# Redesigning a minibinder against a bacterial thioredoxin family protein

Target sequence: MRKNGFTFLIFLLSILLFTSKGYAGELKWEHSAVSAFFKAMSEKKKIVLFVGRDECGQCRYMRTQVFESEKPAVKNLLKERFVLWFGDVDQDTDWRPVAHGLSEIPLPLICLIDPDSGNVYEDRTTGIQHGPEFYARLLKHASNEKKPGPSSSTGMSQAE

Starting minibinder: MSSEEKRRILERAYNYFKRIIDNFRESVEFSDDNPSGSDREFRRYERRVERQYRRVARKYVRE

Predicted starting complex, target first:
Amino acid sequence: MRKNGFTFLIFLLSILLFTSKGYAGELKWEHSAVSAFFKAMSEKKKIVLFVGRDECGQCRYMRTQVFESEKPAVKNLLKERFVLWFGDVDQDTDWRPVAHGLSEIPLPLICLIDPDSGNVYEDRTTGIQHGPEFYARLLKHASNEKKPGPSSSTGMSQAE
Amino acid sequence: MSSEEKRRILERAYNYFKRIIDNFRESVEFSDDNPSGSDREFRRYERRVERQYRRVARKYVRE
Repeated sequence: MRKNGFTFLIFLLSILLFTSKGYAGELKWEHSAVSAFFKAMSEKKKIVLFVGRDECGQCRYMRTQVFESEKPAVKNLLKERFVLWFGDVDQDTDWRPVAHGLSEIPLPLICLIDPDSGNVYEDRTTGIQHGPEFYARLLKHASNEKKPGPSSSTGMSQAE
Repeated sequence: MSSEEKRRILERAYNYFKRIIDNFRESVEFSDDNPSGSDREFRRYERRVERQYRRVARKYVRE
């Protein structure tokens, strides 16, 4: 026989626990370049660098409507195939070498980095991307088969 | 993963990002009219990355 007050309290605690865990799907953000690269290399993942600030409306849109959308396709792909690196433009500078040659405006800056590639400048954008376009961008990088490399019909060295 | 393997990966990550800084430095110095200001900025990047290396080593490689 349950009691109303005790049962209600247990129910509220259960809701709080689920809410605070964010359904185990909470995205984890690295706050330094070396930790992001270390984890990406350790886990054989690529990196999403997101450069922004808390008081940025477009940055908030990306976080809430794209990364953490109720439609979880982007979020699931981020969790499974990427290490996330947040560069706070007001507190951090270690992202700047990756952002070289880009305008600092508009935010957010979003870079896709393959830590096994020699080119960190390959896929970089400024401003927002809506969910479907961003999902396609992620999917292109999440393939275990990297883009057809020098082994394709490019006429370059045939290293495979 | 063994501690030795984690240390090796950490060294690779550190050296990779140092190379990004070096490449960035070269491109700026090639174009820059104020090299002493650029040099100070790049020493700042290098110090931050070294601190990150030590922090990651303590947190993940643990001796």

All structures and changes in binding described here are computational predictions, and none has been checked by measurement.

## Round 1: A13M, I20F and V56S

With A13M, I20F and V56S, predicted binding is much weaker, and the starting design remains the incumbent. In the incumbent's first helix, Ala13 sits against the target's Phe37, Phe38 and Met41, and Ile20 against its Phe37, Pro97 and Val120. Binder Val56, in the second helix, covers target Val34, Ser35 and Phe38. The variant cannot be placed reliably. Enlarging two interface side chains could cause crowding, and serine offers less nonpolar surface than valine, but these effects cannot be separated.

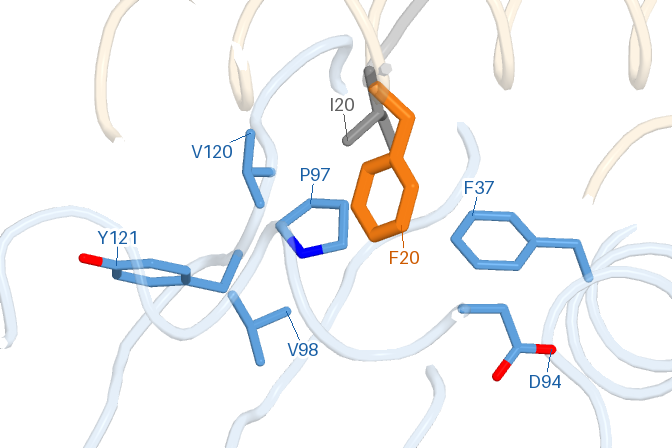
I20F near target Phe37, Pro97 and Val120, with the old side chain gray, the new one orange and target residues blue. In every panel, a dashed line is a polar contact in that particular model; the discussion ignores those that don't recur across predictions.

## Round 2: M1L, R48E and Y53N

M1L, R48E and Y53N together are expected to hurt badly and are dropped. In the incumbent, Met1 rests on target Ser42, Arg48 hydrogen-bonds to target Thr93, and Tyr53 only grazes target Val34. No dependable arrangement emerges for the variant. The charge reversal is a plausible culprit, since it could put a carboxylate near the target's Asp94.

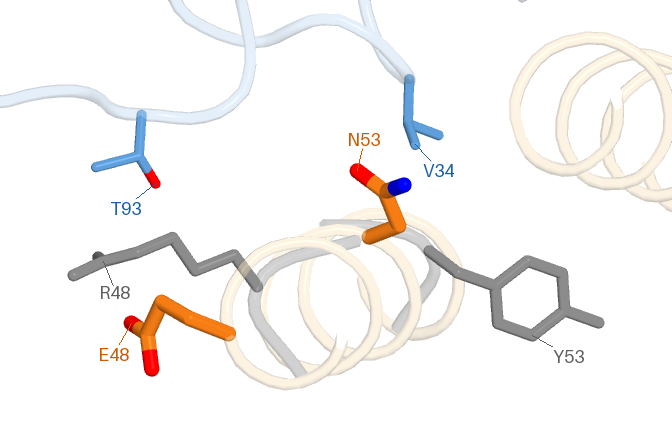
R48E and Y53N with target Val34 and Thr93.

## Round 3: F24M and Y53H

F24M with Y53H leaves predicted binding about the same, so the incumbent stays. Binder Met24 lies against target Pro97 and His100 as the phenylalanine does, and binder His53 is as marginal to target Val34 as the tyrosine. A flexible nonpolar chain can apparently stand in for the ring at position 24.

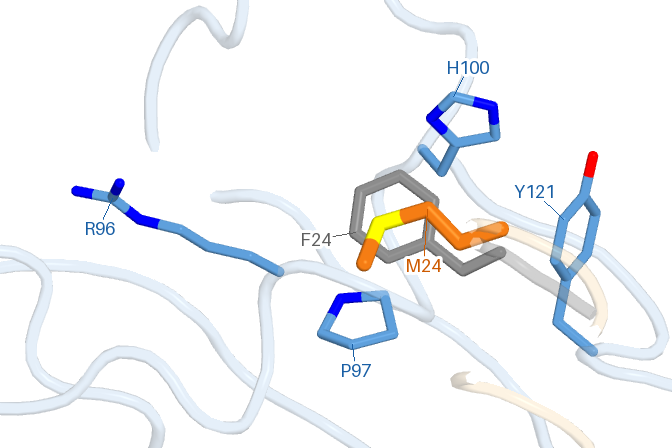
F24M beside target Arg96, Pro97, His100 and Tyr121.

## Round 4: K18L, G37A and S38I

Predicted binding is stronger with K18L, G37A and S38I, and this design becomes the incumbent. None of these binder positions touches the target consistently, before or after, so contacts do not explain the gain. Position 18 is in the first helix and the others are in the second. Alanine favors a helix more than glycine does, so a steadier binder fold is one possibility.

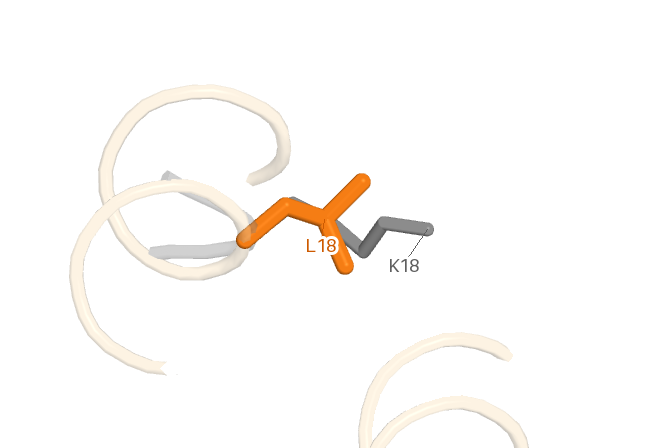
K18L, with no target residue close enough to be drawn.

## Round 5: Y14T and F24Y

Adding Y14T and F24Y is expected to help, and both are carried into the new incumbent. Binder Thr14 brushes target Val34, where the tyrosine had no lasting contact. Binder Tyr24 keeps target Pro97 and His100 and also reaches Arg96; a ring with a polar tip may suit this partly charged patch.

Nearby, binder Ile20 picks up target Val98, and binder Tyr45 hydrogen-bonds to the backbone of target Thr93. Binder Tyr16 shifts its backbone hydrogen bonding from target Asp114 and Gly118 to Ser117. The credit belongs to the pair, since neither replacement is tested alone.

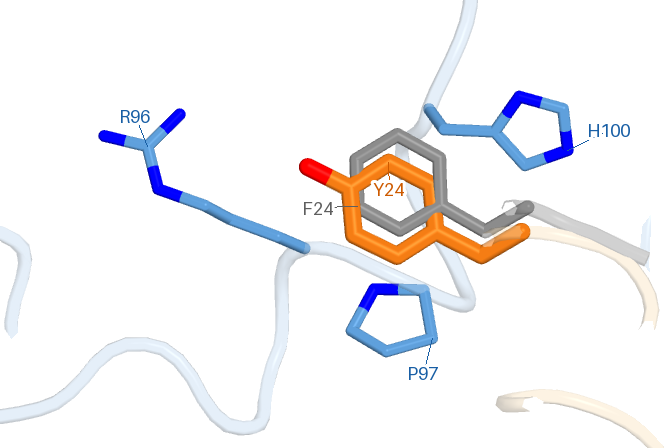
F24Y beside target Arg96, Pro97 and His100.

## Round 6: S3R, I21L and N23G

S3R, I21L and N23G make little predicted difference and are not kept. Binder position 3 stays clear of the target, Leu21 takes over the isoleucine's contact with target Pro97, and Gly23 gives up a faint approach to target His100 and Tyr121. The binder's Phe17 also loses target Asp94, and its Ile20 loses Val98, apparently at little cost.

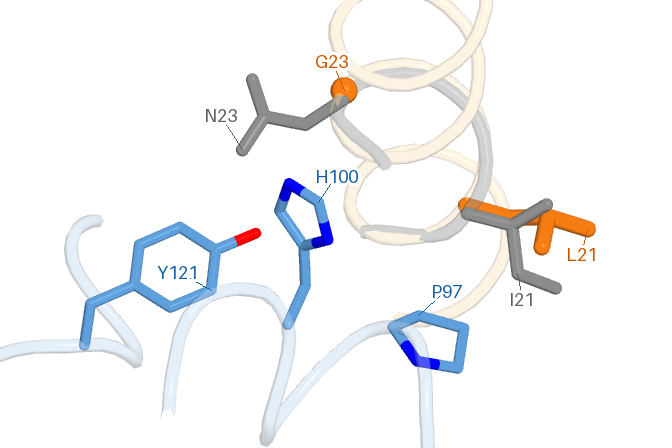
I21L and N23G near target Pro97, His100 and Tyr121.

## Round 7: M1T and S27Y

The pair M1T and S27Y is expected to hurt severely, and the incumbent stands. Binder Thr1 loses the methionine's slight contact with target Ser42. Binder Tyr27 leans on target His100, which the serine only skims. Meanwhile the binder loses Tyr16's hydrogen bond to target Ser117, Ile20's contact with Val98 and Arg48's salt bridge with Asp94. The added contact may come at the price of a poorer overall fit.

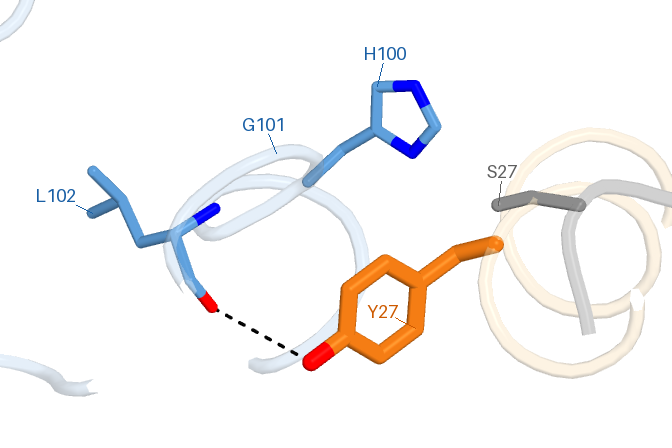
S27Y beside target His100, Gly101 and Leu102.

## Round 8: Y16A and R48I

Predicted binding hardly changes with Y16A and R48I, and neither is adopted. Binder Tyr16 covers target Phe37, Met41 and Pro115 and hydrogen-bonds to the Ser117 backbone; alanine keeps only Phe37. Binder Ile48 just brushes target Thr93 and Asp94, giving up the arginine's hydrogen bond and salt bridge. The binder's Tyr24 also leaves target Arg96, and its Tyr45 loses the bond to Thr93. Such extensive losses with so little effect suggest that these interactions are dispensable.

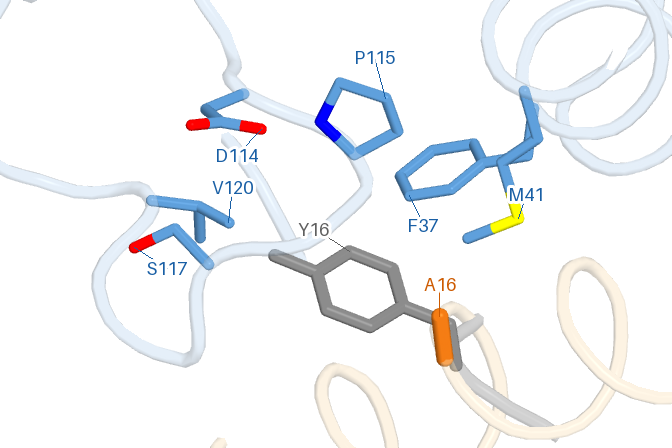
Y16A with target Phe37, Met41, Pro115 and Ser117.

## Round 9: T14V, I21V and V56P

T14V, I21V and V56P give far weaker predicted binding and are discarded. Binder Val14 sits more firmly on target Val34, but the shorter Val21 scarcely reaches target Pro97, and Pro56 abandons the target's Val34, Ser35 and Phe38. Proline lacks the amide hydrogen a helix needs, so it may distort the second helix.

The binder settles differently, with Ile20 leaving target Phe37 and Val98. New contacts, including a salt bridge from binder Glu41 to target Arg96, do not make up the deficit.

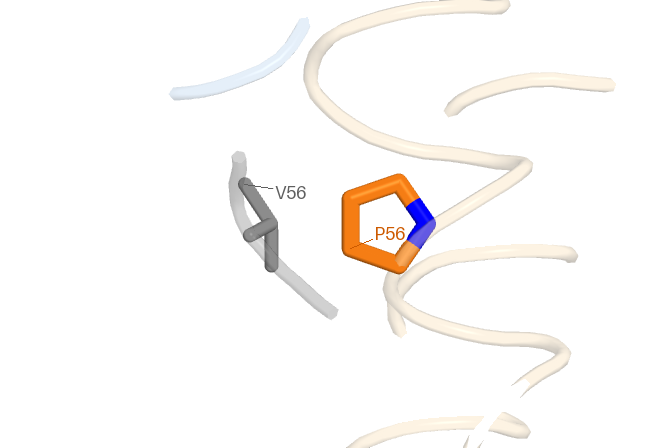
V56P, with the old binder laid onto the new pose and no target residue close enough to be drawn.

## Round 10: Y16A, N23G and D32S

With Y16A, N23G and D32S, predicted binding is essentially unchanged, as is the incumbent. Binder Ala16 again retains only target Phe37, Gly23 loses its glancing contacts, and loop position 32 stays off the interface. Binder Phe17 also slips off target Phe37. This supports the view that the ring at position 16 is optional.

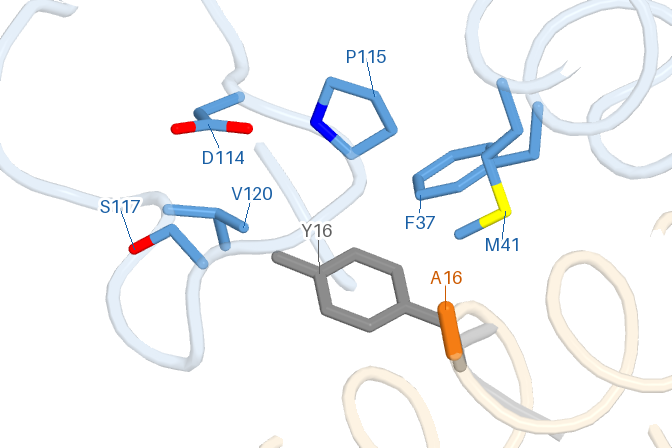
Y16A near target Phe37, Met41, Asp114 and Pro115.

## Round 11: M1F and R48K

M1F and R48K are expected neither to help nor to hurt, and are left behind. Binder Phe1 makes fuller contact with target Ser42. Binder Lys48 lies against target Asp94 without the arginine's salt bridge or its hydrogen bond to Thr93, and binder Tyr24 loses target Arg96. Arginine's particular bonding again seems inessential.

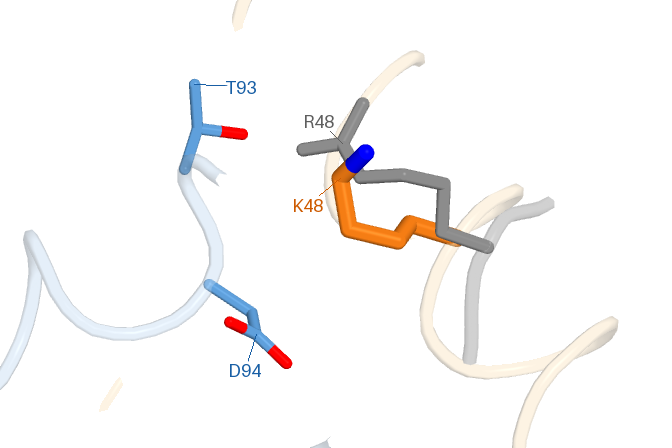
R48K beside target Thr93 and Asp94.

## Round 12: L10I and T14I

Predicted binding falls sharply with L10I and T14I, so the incumbent holds. Its Leu10 rests on target Phe38 and its Thr14 grazes target Val34, one helical turn along. The variant's position on the target is too uncertain to read contacts from. Two bulky, β-branched side chains might fit poorly together here, but that is conjecture.

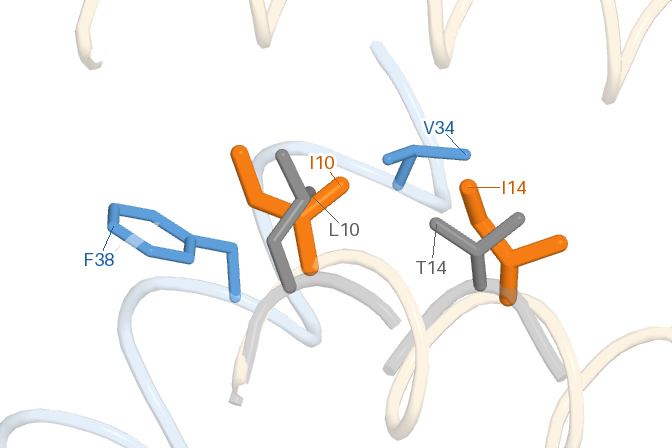
L10I and T14I with target Val34 and Phe38.

## Round 13: Y16A, F42Y and Y45D

Y16A, F42Y and Y45D are expected to hurt greatly and are rejected. Binder Ala16 behaves as before, and position 42 has no sustained target contact with either ring. Binder Asp45 forms a salt bridge with target Arg96 but surrenders the tyrosine's cover of Thr93 and Pro97 and its backbone hydrogen bond.

The binder's Val49 and Tyr53 gain contacts while its Ala13 loses target Phe38, suggesting a shifted fit. Since Y16A has been tolerated, losing the ring at 45 is the likeliest cause, though F42Y cannot be excluded.

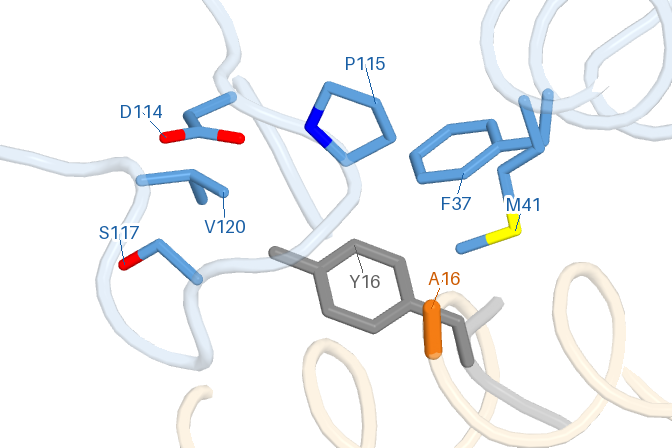
Y16A with target Phe37, Met41, Ser117 and Val120.

## Round 14: F17L and V61A

Predicted binding is weaker with F17L and V61A, and the incumbent is retained. Binder Phe17 spans target Ala33, Phe37, Asp94 and Pro97. Leucine keeps the first two and adds Val34 but no longer reaches Asp94 or Pro97, and binder Ile20 loses target Phe37. Position 61 is off the interface either way, so the probable explanation is that leucine is too small to bridge these two parts of the target.

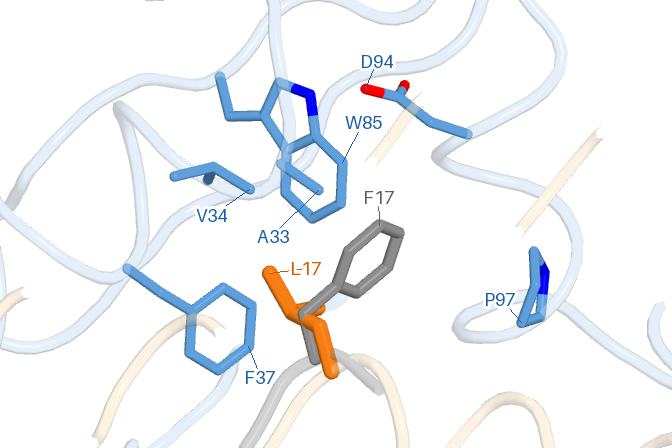
F17L among target Ala33, Val34, Phe37, Asp94 and Pro97.

## Round 15: L10V, Y16H and R48L

L10V, Y16H and R48L leave predicted binding roughly level and are not carried forward. Binder Val10 still meets target Phe38, so β-branching there cannot alone explain round 12. Binder His16 preserves the tyrosine's contacts and adds a hydrogen bond to the target's Pro115 backbone, while binder Leu48 rests on target Asp94 without polar bonds. Contacts lost by the binder's Ile9, Phe17 and Ile20 may offset any gain.

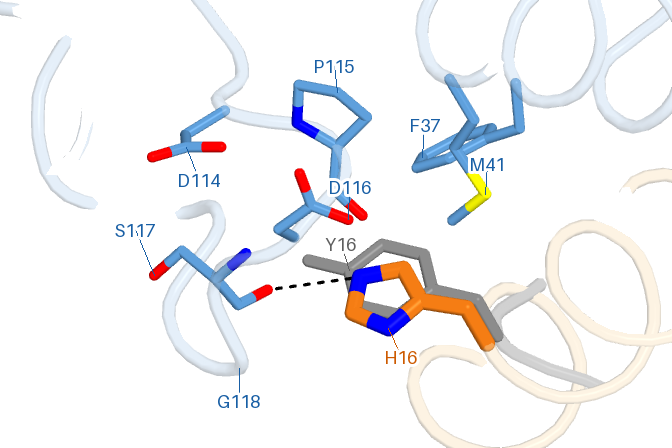
Y16H beside target Phe37, Met41, Pro115 and Ser117.

## Round 16: S27M, R48K and Y60R

Combining S27M, R48K and Y60R makes predicted binding much weaker, and the incumbent stays. The variant yields no trustworthy complex. R48K was tolerated in round 11, which points toward the other two. The incumbent's Tyr60 lies against target Phe38 and Lys39 and hydrogen-bonds to the lysine, which could repel an arginine. Binder Met27 also adds bulk near target His100.

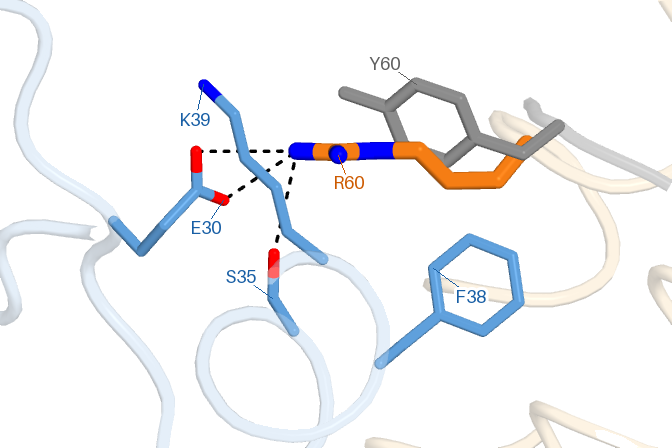
Y60R near target Glu30, Ser35, Phe38 and Lys39.

## Round 17: S27T and V61Y

S27T with V61Y is expected to hurt substantially, and both are dropped. Binder Thr27 gains a hydrogen bond to target His100, and Tyr61, like the valine, makes no persistent target contact. The binder loses Ile20's contact with target Val98, Tyr45's bond to Thr93 and Arg48's salt bridge with Asp94. Each loss has been tolerated before, so the contacts do not account for so large a drop.

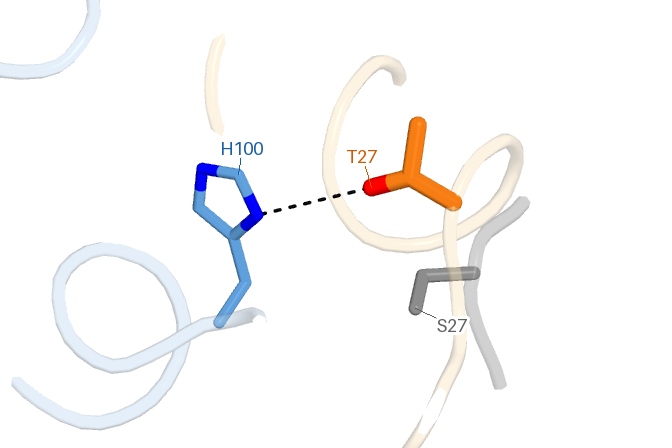
S27T beside target His100.

## Round 18: I9A and Y45W

With I9A and Y45W, predicted binding is far weaker, and the incumbent is unchanged. Binder Ala9 keeps target Phe38 and Met41 but falls short of Ser42. Binder Trp45 keeps target Pro97 and moves from Thr93 to Asp94, losing the backbone hydrogen bond. Binder Gln52 also loses its bond to the target's Ala33 backbone, and Arg48 its salt bridge. The larger ring may unseat the second helix, although the trimmed side chain at position 9 could contribute.

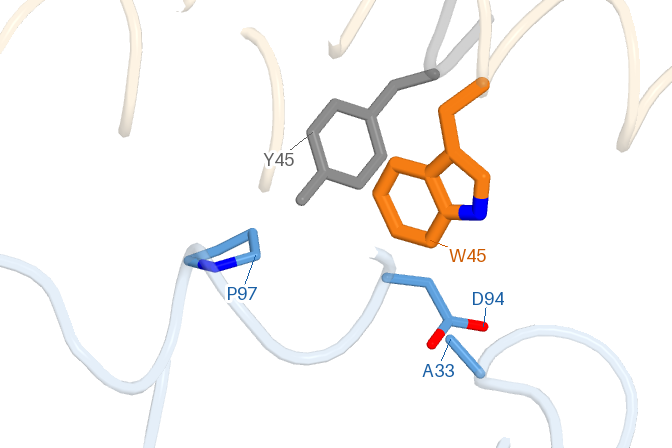
Y45W near target Ala33, Asp94 and Pro97, with the old binder laid onto the new pose.

## The final design

The best design is the incumbent from round 5, carrying Y14T, K18L, F24Y, G37A and S38I. Its predicted binding is stronger than the starting design's, and its interface is modelled with confidence.

Final sequence: MSSEEKRRILERATNYFLRIIDNYRESVEFSDDNPSAIDREFRRYERRVERQYRRVARKYVRE

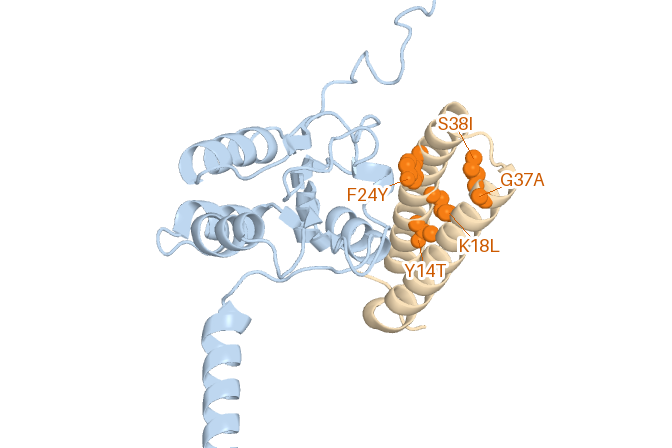
The whole final complex, with the target pale blue, the binder pale orange and the side chains that differ from the start as orange spheres.

## What this target wants

The predictions favor nonpolar cover of two target patches: Val34, Phe37, Phe38 and Met41, and the region around Pro97. The binder's first helix supplies aliphatic Ile9, Leu10, Ile20 and Ile21, a small Ala13, and an aromatic Phe17 bridging the patches. Tyr24 and Thr14 are favored as a pair, as are Leu18, Ala37 and Ile38 as a group away from the interface.

On the binder's second helix, the predictions favor keeping Tyr45 over target Thr93 and Pro97, Val56 against Val34 and Phe38, and Tyr60 beside Phe38 and Lys39. Binder Gln52 hydrogen-bonds to target Asp94 and the Ala33 and Val34 backbone, but is never replaced, so its importance is untested. Binder position 16 tolerates alanine or histidine, and 48 tolerates lysine, leucine or isoleucine.

The predictions disfavor designs that enlarge binder Ser27, replace Tyr45, Val56 or Tyr60, shrink Phe17, add bulk at 13 and 20, put isoleucine at both 10 and 14, or place an acid at 48. Each warning comes from combined replacements, so individual blame remains an inference. An extra hydrogen bond or salt bridge does not by itself improve predicted binding, and preserving the fit of both helices appears to matter more.